# Minibinder design against a Mur ligase C-terminal domain-containing protein

The target was a Mur ligase C-terminal domain-containing protein from Atribacteria bacterium.

Target sequence, possibly a single domain: MWSEIYYYIDFAHNYHGLESILQNLRSFASHNIITVFGHGGEKYNKVRVTIGEVIGTYSDYVVITADNPKSEDPVEIAQEIERGVKKTGKDYIIITDRVKAIEHALEKAEEGDILLIAGKGPENEQIYHNRVIHHNDEEVVRNILTGR

Starting binder: SPPPEAYEAEVDVPFPVTLRAERDADGRLLINVRLTRDGETRILWFSEDSLPGARELVLLALGAIDPESAQRVADALSEVASHDVPGVDVEDR

Predicted structure:
């Protein structure tokens, strides 16, 4: 008998941290691992393909989304990660609206699956080019799960 | 009407750990673990049906570093999961 488990980490945002947590989750998992991840803007973009390879290798499904795009286009950041995921052959989707990305992942999750939401952790904001919006991953998950 | 009731507890370990139980939209008990260690915060959500798996994950993730604290958190998960949350004030047996 398998039970549904949701997993939520706050700042695994480089390929070493993501690989470490995903390897740990894989050793525990009895069903699928779904990973929601976005990378911050104004960071070294060459690592994004490697990040995509890591999350694609260790996940069964990937939802590529936004973190803090800052001055960068969130779609372009997501496409750089996508290039890495594509190399693994793993199923994925790009949903740059982070609330909708988490909603999609929760709707896709089945009993026994693990959902990893990585990159932002306890952060309370998303930073775009000319605006800052309130966003907290835990609040989003709680609101969805409790119907609030 | 007030918001859904929740039960919240802290764990006696040398870093911040908060456990919270509340009902989901279908009436199932959800348990939240918020753990902050070495400047890193991790949050685990699971249903009461997932308690054995959640205990194993805590023991795996924390146990290599601090097995005594890992065991205390895992035991606290069972305590929180045994509390009844709104509509019935029944002590767990």
């Amino acid at each position: 008998m398998w039970s549904e488990i949701y997993y939520y980490i706050d700042f695994a945002h480089n390929y070493h941290g993501l690989e470490s947590i995903l390897q740990n989750l894989r050793s525990f998992a009895s069903h699928n691992i779904i990973t929601v991840f976005g990378h911050g803007g104004e960071k070294y973009n060459k690592v994004r393909v490697t990040i995509g390879e890591v999350i694609g290798t260790y996940s069964d499904y990937v939802v590529i989304t936004a973190d803090n795009p800052k001055s960068e286009d969130p779609v372009e950041i997501a496409q750089e990660i996508e290039r890495g995921v594509k190399k693994t052959g793993k199923d994925y989707i790009i949903i740059t609206d982070r609330v909708k990305a988490i909603e999609h992942a929760l709707e896709k999750a089945e009993e026994g699956d693990i959902l990893l939401i990585a990159g932002k952790g306890p952060e309370n904001e998303q930073i775009y080019h000319n605006r800052v919006i309130h966003h907290n991953d835990e609040e989003v998950v709680r609101n969805i799960l409790t119907g609030r | 009407s007030p918001p859904p009731e929740a039960y919240e507890a802290e764990v006696d370990v040398p870093f911040p750990v908060t456990l919270r139980a509340e009902r989901d939209a279908d009436g199932r008990l959800l348990i939240n673990v918020r753990l902050t260690r070495d400047g890193e915060t991790r949050i685990l959500w699971f249903s009461e049906d997932s308690l054995p798996g959640a205990r194993e994950l805590v023991l795996l993730a924390l146990g290599a570093i601090d097995p005594e604290s890992a065991q205390r958190v895992a035991d606290a998960l069972s305590e929180v999961a045994s509390h009844d949350v709104p509509g019935v004030d029944v002590e767990d047996r």

All structures and binding effects described here were predicted by computation, and none was measured in a laboratory.

## The binder's sheet

The first design carried E22K in the binder's second strand, and the modelled interface deteriorated. E22 had packed against target R142 and formed salt bridges with R142 and R148. The lysine variant had no reliable pose, probably because a positive charge now faced two arginines. The starting binder remained the working design.

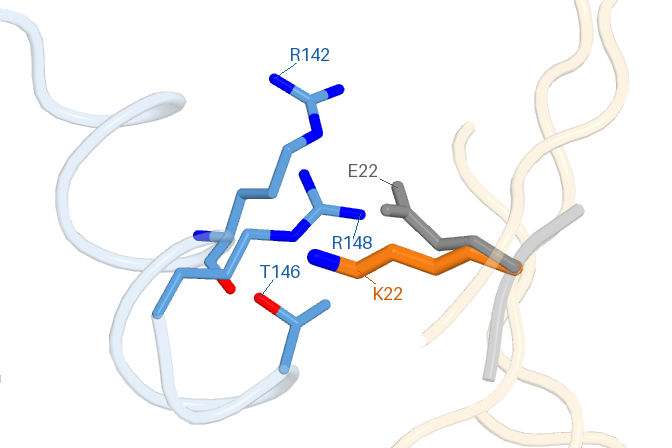
E22K overlaid on the earlier design's pose, with the old side chain in gray, the new one in orange and target R142, T146 and R148 in blue. The close-ups each come from a single predicted structure, whose polar contacts are dashed; some don't hold up in repeat predictions, and the text doesn't count them.

F46Y, in the binder's fourth strand, was disfavored by the calculation. F46 had only grazed target E4, I5 and Y6, yet with tyrosine the complex could not be placed with confidence. Such light contacts did not explain why one added hydroxyl mattered.

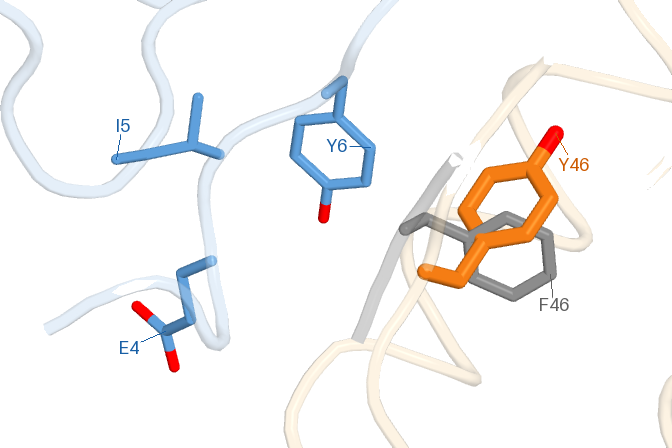
F46Y with target E4, I5 and Y6.

With R42F, on the same strand, the modelled interface also deteriorated. R42 had lain loosely beside target Y8, I9 and D10, and phenylalanine left the binding position uncertain. Losing a positive charge near the acidic D10 may have contributed.

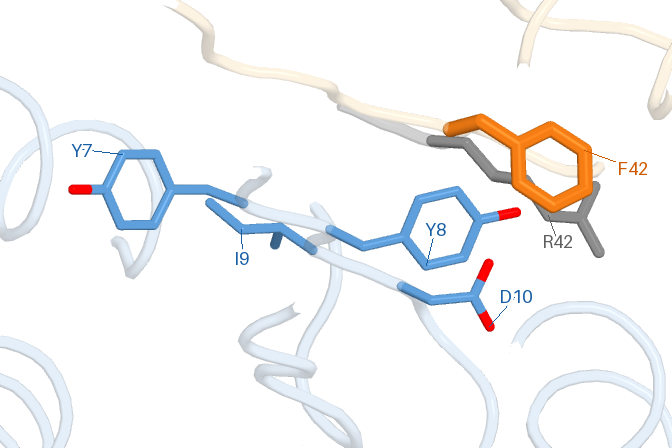
R42F beside target Y7, Y8, I9 and D10.

E40N made no appreciable difference to the calculation and was not kept. Binder E40 had no persistent contact with the target, and asparagine merely brushed D10, F11 and A12, suggesting a peripheral position.

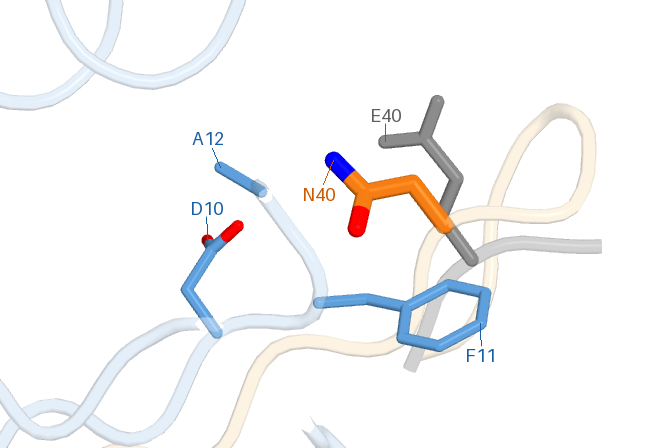
E40N near target D10, F11 and A12.

## Where the fourth strand meets the first helix

S50L, in the binder's first helix, improved the modelled interface. Serine had scarcely reached target S3 and E4, whereas leucine packed against E4, I5 and Y6. The larger nonpolar side chain probably filled space where the target's N-terminal loop entered a strand. Binder S47 also gained a backbone hydrogen bond with target S3, although E22 stopped packing against R142. S50L joined the working design.

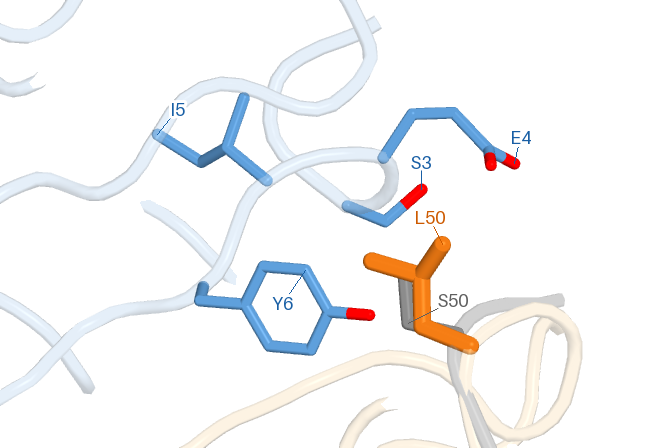
S50L with target S3, E4, I5 and Y6.

The next design combined W45F and D49A, and the calculation favored it. Phenylalanine preserved the tryptophan's backbone hydrogen bond with target Y7 and its packing against Y7, E138, V141 and R142, but lost L145. Alanine removed a negative charge close to target E4, plausibly relieving repulsion.

Elsewhere, binder E22, A25 and D26 gained packing against target R142, T146 and M1, respectively. Binder R28 and S47 lost hydrogen bonds to target S3, and L44 came away from Y6. Neither change was tested alone, so the credit could not be divided. Both were carried forward.

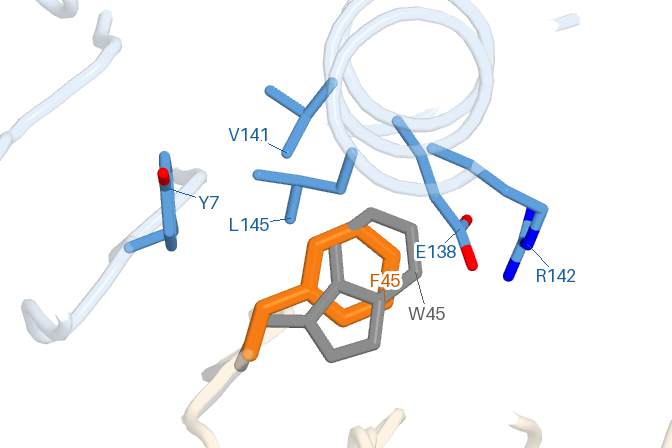
W45F among target Y7, E138, V141, R142 and L145.

## Along the first helix

E56F was disfavored by the calculation. Both the binder's glutamate and its replacement packed against F28 on a target helix, so the aromatic ring brought no new partner. The contacts offered no clear reason for the decline.

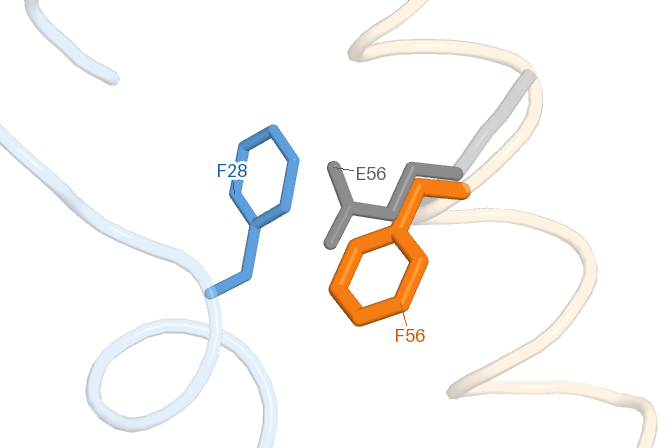
E56F next to target F28.

When G53A and L57M were introduced together, the modelled interface deteriorated sharply. G53 had lightly touched target Y6 and F28, and alanine packed against Y6. L57 had rested on Y8 and F28, while methionine kept F28 but exchanged Y8 for Y6. Binder F46 also gained packing on Y6, and R42 lost it on Y8. The shift away from Y8 may have been costly, but neither change could be blamed individually.

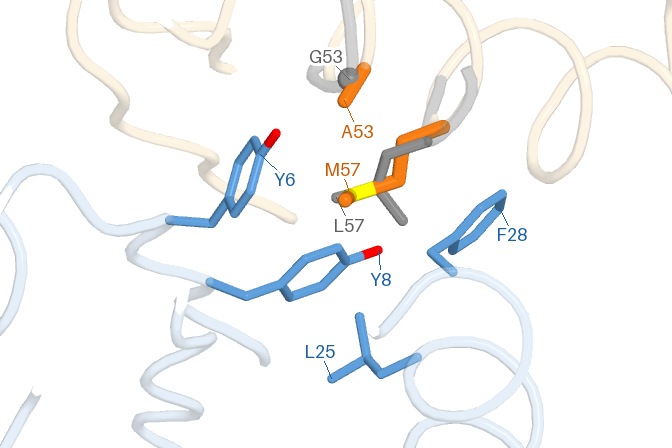
L57M and G53A with target Y6, Y8, L25 and F28.

## Contacts with the target's helices and strand

The calculation strongly disfavored E22R. In the working design, binder E22 packed against target R142 and formed a salt bridge with it. Arginine, like lysine earlier, yielded no dependable pose. Both results were consistent with a need for negative charge opposite this basic patch.

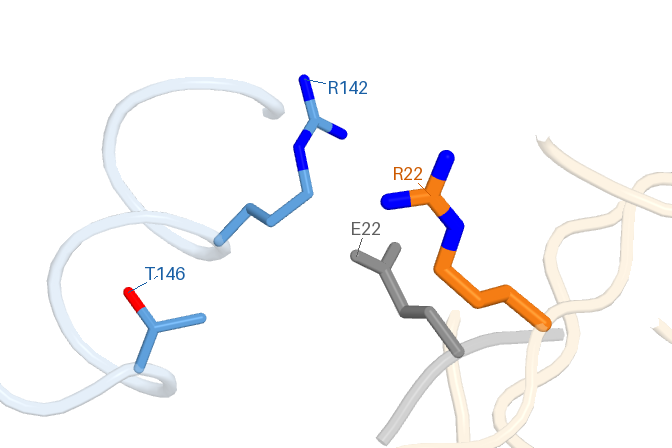
E22R with target R142 and T146.

L30A, in the binder's third strand, left the modelled interface about as good as before. Leucine had packed against target L145, whereas alanine made no lasting contact. Binder F45 picked up L145, and S47 and A54 gained packing on S3 and Y6. These gains perhaps offset both that loss and the contacts that binder A25, D26 and R28 gave up with target T146, M1 and W2. The working design retained L30.

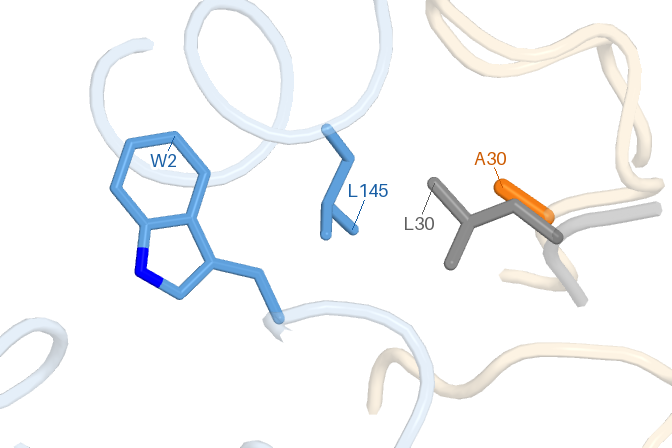
L30A with target W2 and L145.

A design pairing F45D with L50D was heavily disfavored by the calculation. F45 had packed between target Y7 and the helix bearing E138, V141 and R142, while L50 had covered E4, I5 and Y6. With two aspartates, no convincing pose emerged. Replacing nonpolar packing with negative charges near target E138 and E4 was a likely cause, though the two effects were not separated.

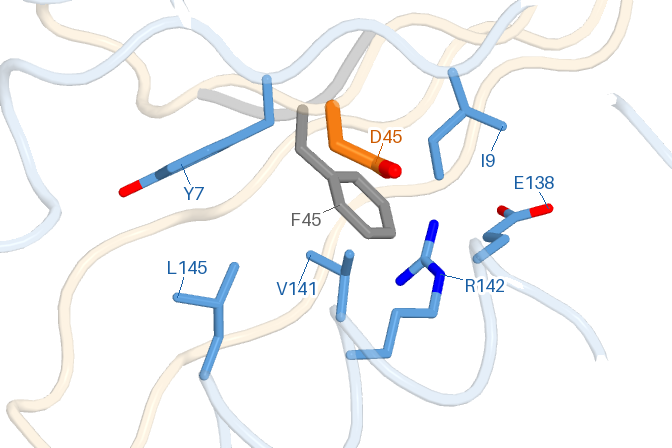
F45D with target Y7, I9, E138, V141, R142 and L145.

L57R caused a large deterioration in the modelled interface. The binder's leucine had sat against the rings of target Y8 and F28, and the arginine variant could not be positioned reliably. A long, charged side chain probably fitted poorly in this nonpolar site.

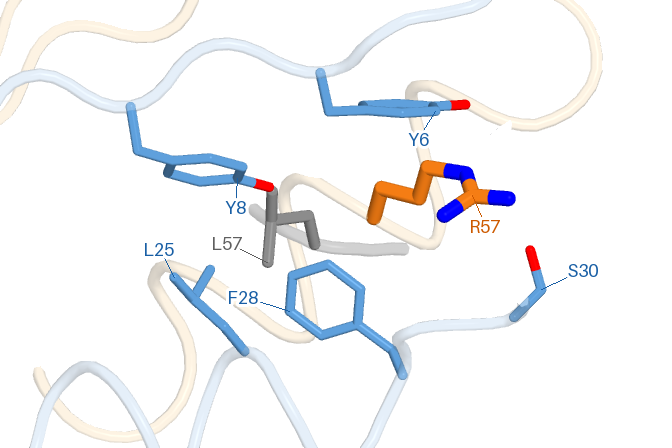
L57R among target Y6, Y8, L25, F28 and S30.

With I43V and L50A together, the modelled interface deteriorated markedly. Valine kept the isoleucine's backbone hydrogen bond with target I9 and its packing against I9 and E138. Alanine at binder position 50 still met E4 and Y6 but no longer packed on I5. Binder S47 and A54 gained contacts with S3 and Y6, while A25 lost its hold on L145 and T146 and D26 left M1. Shortening both side chains may have loosened the fit, but the share of each remained unknown.

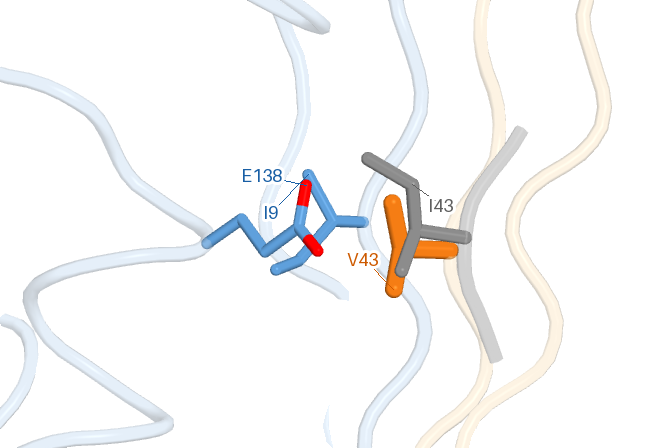
I43V with target I9 and E138.

L50F was strongly disfavored by the calculation. Phenylalanine packed against target E4 and Y6 but, like alanine, missed I5. Binder D26 and R28 lost contacts with target M1, W2 and E4, although N32 gained a hydrogen bond to R142. Because this change came alone, it suggested that the site needed leucine's shape and that nonpolar bulk was insufficient.

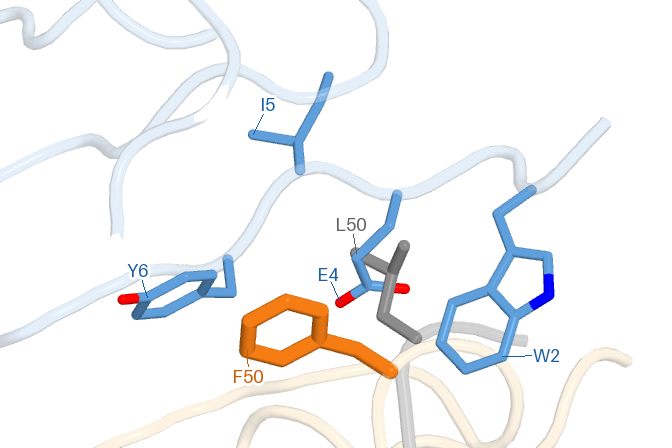
L50F with target W2, E4, I5 and Y6.

A25V, in the loop between the binder's second and third strands, was favored by the calculation. Valine kept the alanine's backbone hydrogen bond with target L145 and its packing on T146, and may have fitted the end of that helix more snugly. Binder E22 gained packing on T146 and A54 on Y6, while N32 moved its hydrogen bond from E138 to R142. The change was kept.

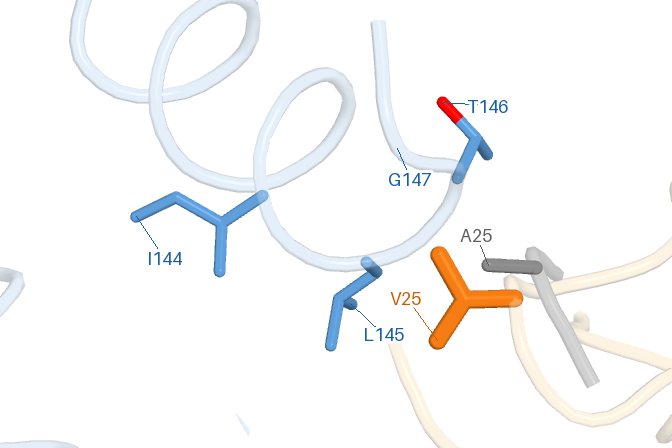
A25V beside target I144, L145, T146 and G147.

## The resulting complex

The best design carried A25V, W45F, D49A and S50L. The calculation favored it over the starting binder by a wide margin, and its interface was predicted with confidence.

Final binder: SPPPEAYEAEVDVPFPVTLRAERDVDGRLLINVRLTRDGETRILFFSEALLPGARELVLLALGAIDPESAQRVADALSEVASHDVPGVDVEDR

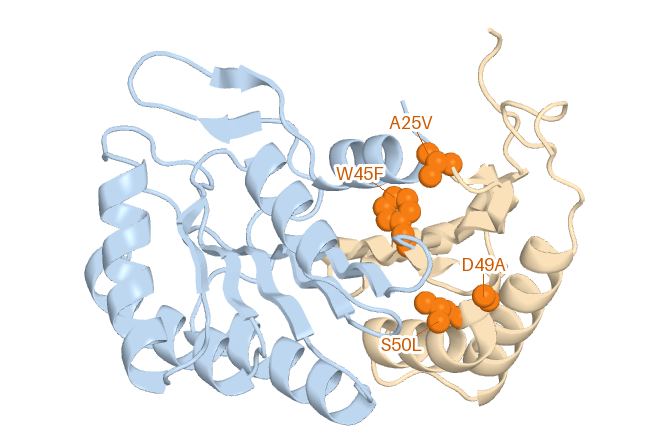
The whole final complex, with the target in pale blue, the binder in pale orange and side chains that differ from the start as orange spheres.

## What this target wanted from a binder

The predictions favored a binder that paired its fourth strand with the target's N-terminal segment, through backbone hydrogen bonds from I43, F45 and S47 to target I9, Y7 and S3. Nonpolar side chains flanked this pairing: an aromatic ring at binder position 45 between target Y7 and the C-terminal helix, leucine at 50 against E4, I5 and Y6, and leucine at 57 against Y6, Y8 and F28. Valine was preferred to alanine at binder position 25, beside target T146.

The favored design also matched charges. Binder E22 paired with target R142 and R148, while binder R28, R34 and R42 paired with target E4, E138 and D10. Neutral A49 near target E4 was favored as part of a double change. Binder positions 30 and 40 tolerated the substitutions tried.

The predictions argued against positive charge at binder positions 22 and 57, phenylalanine at 42, 50 or 56, and tyrosine at 46. They also disfavored aspartates at 45 and 50 together, G53A with L57M, and I43V with L50A.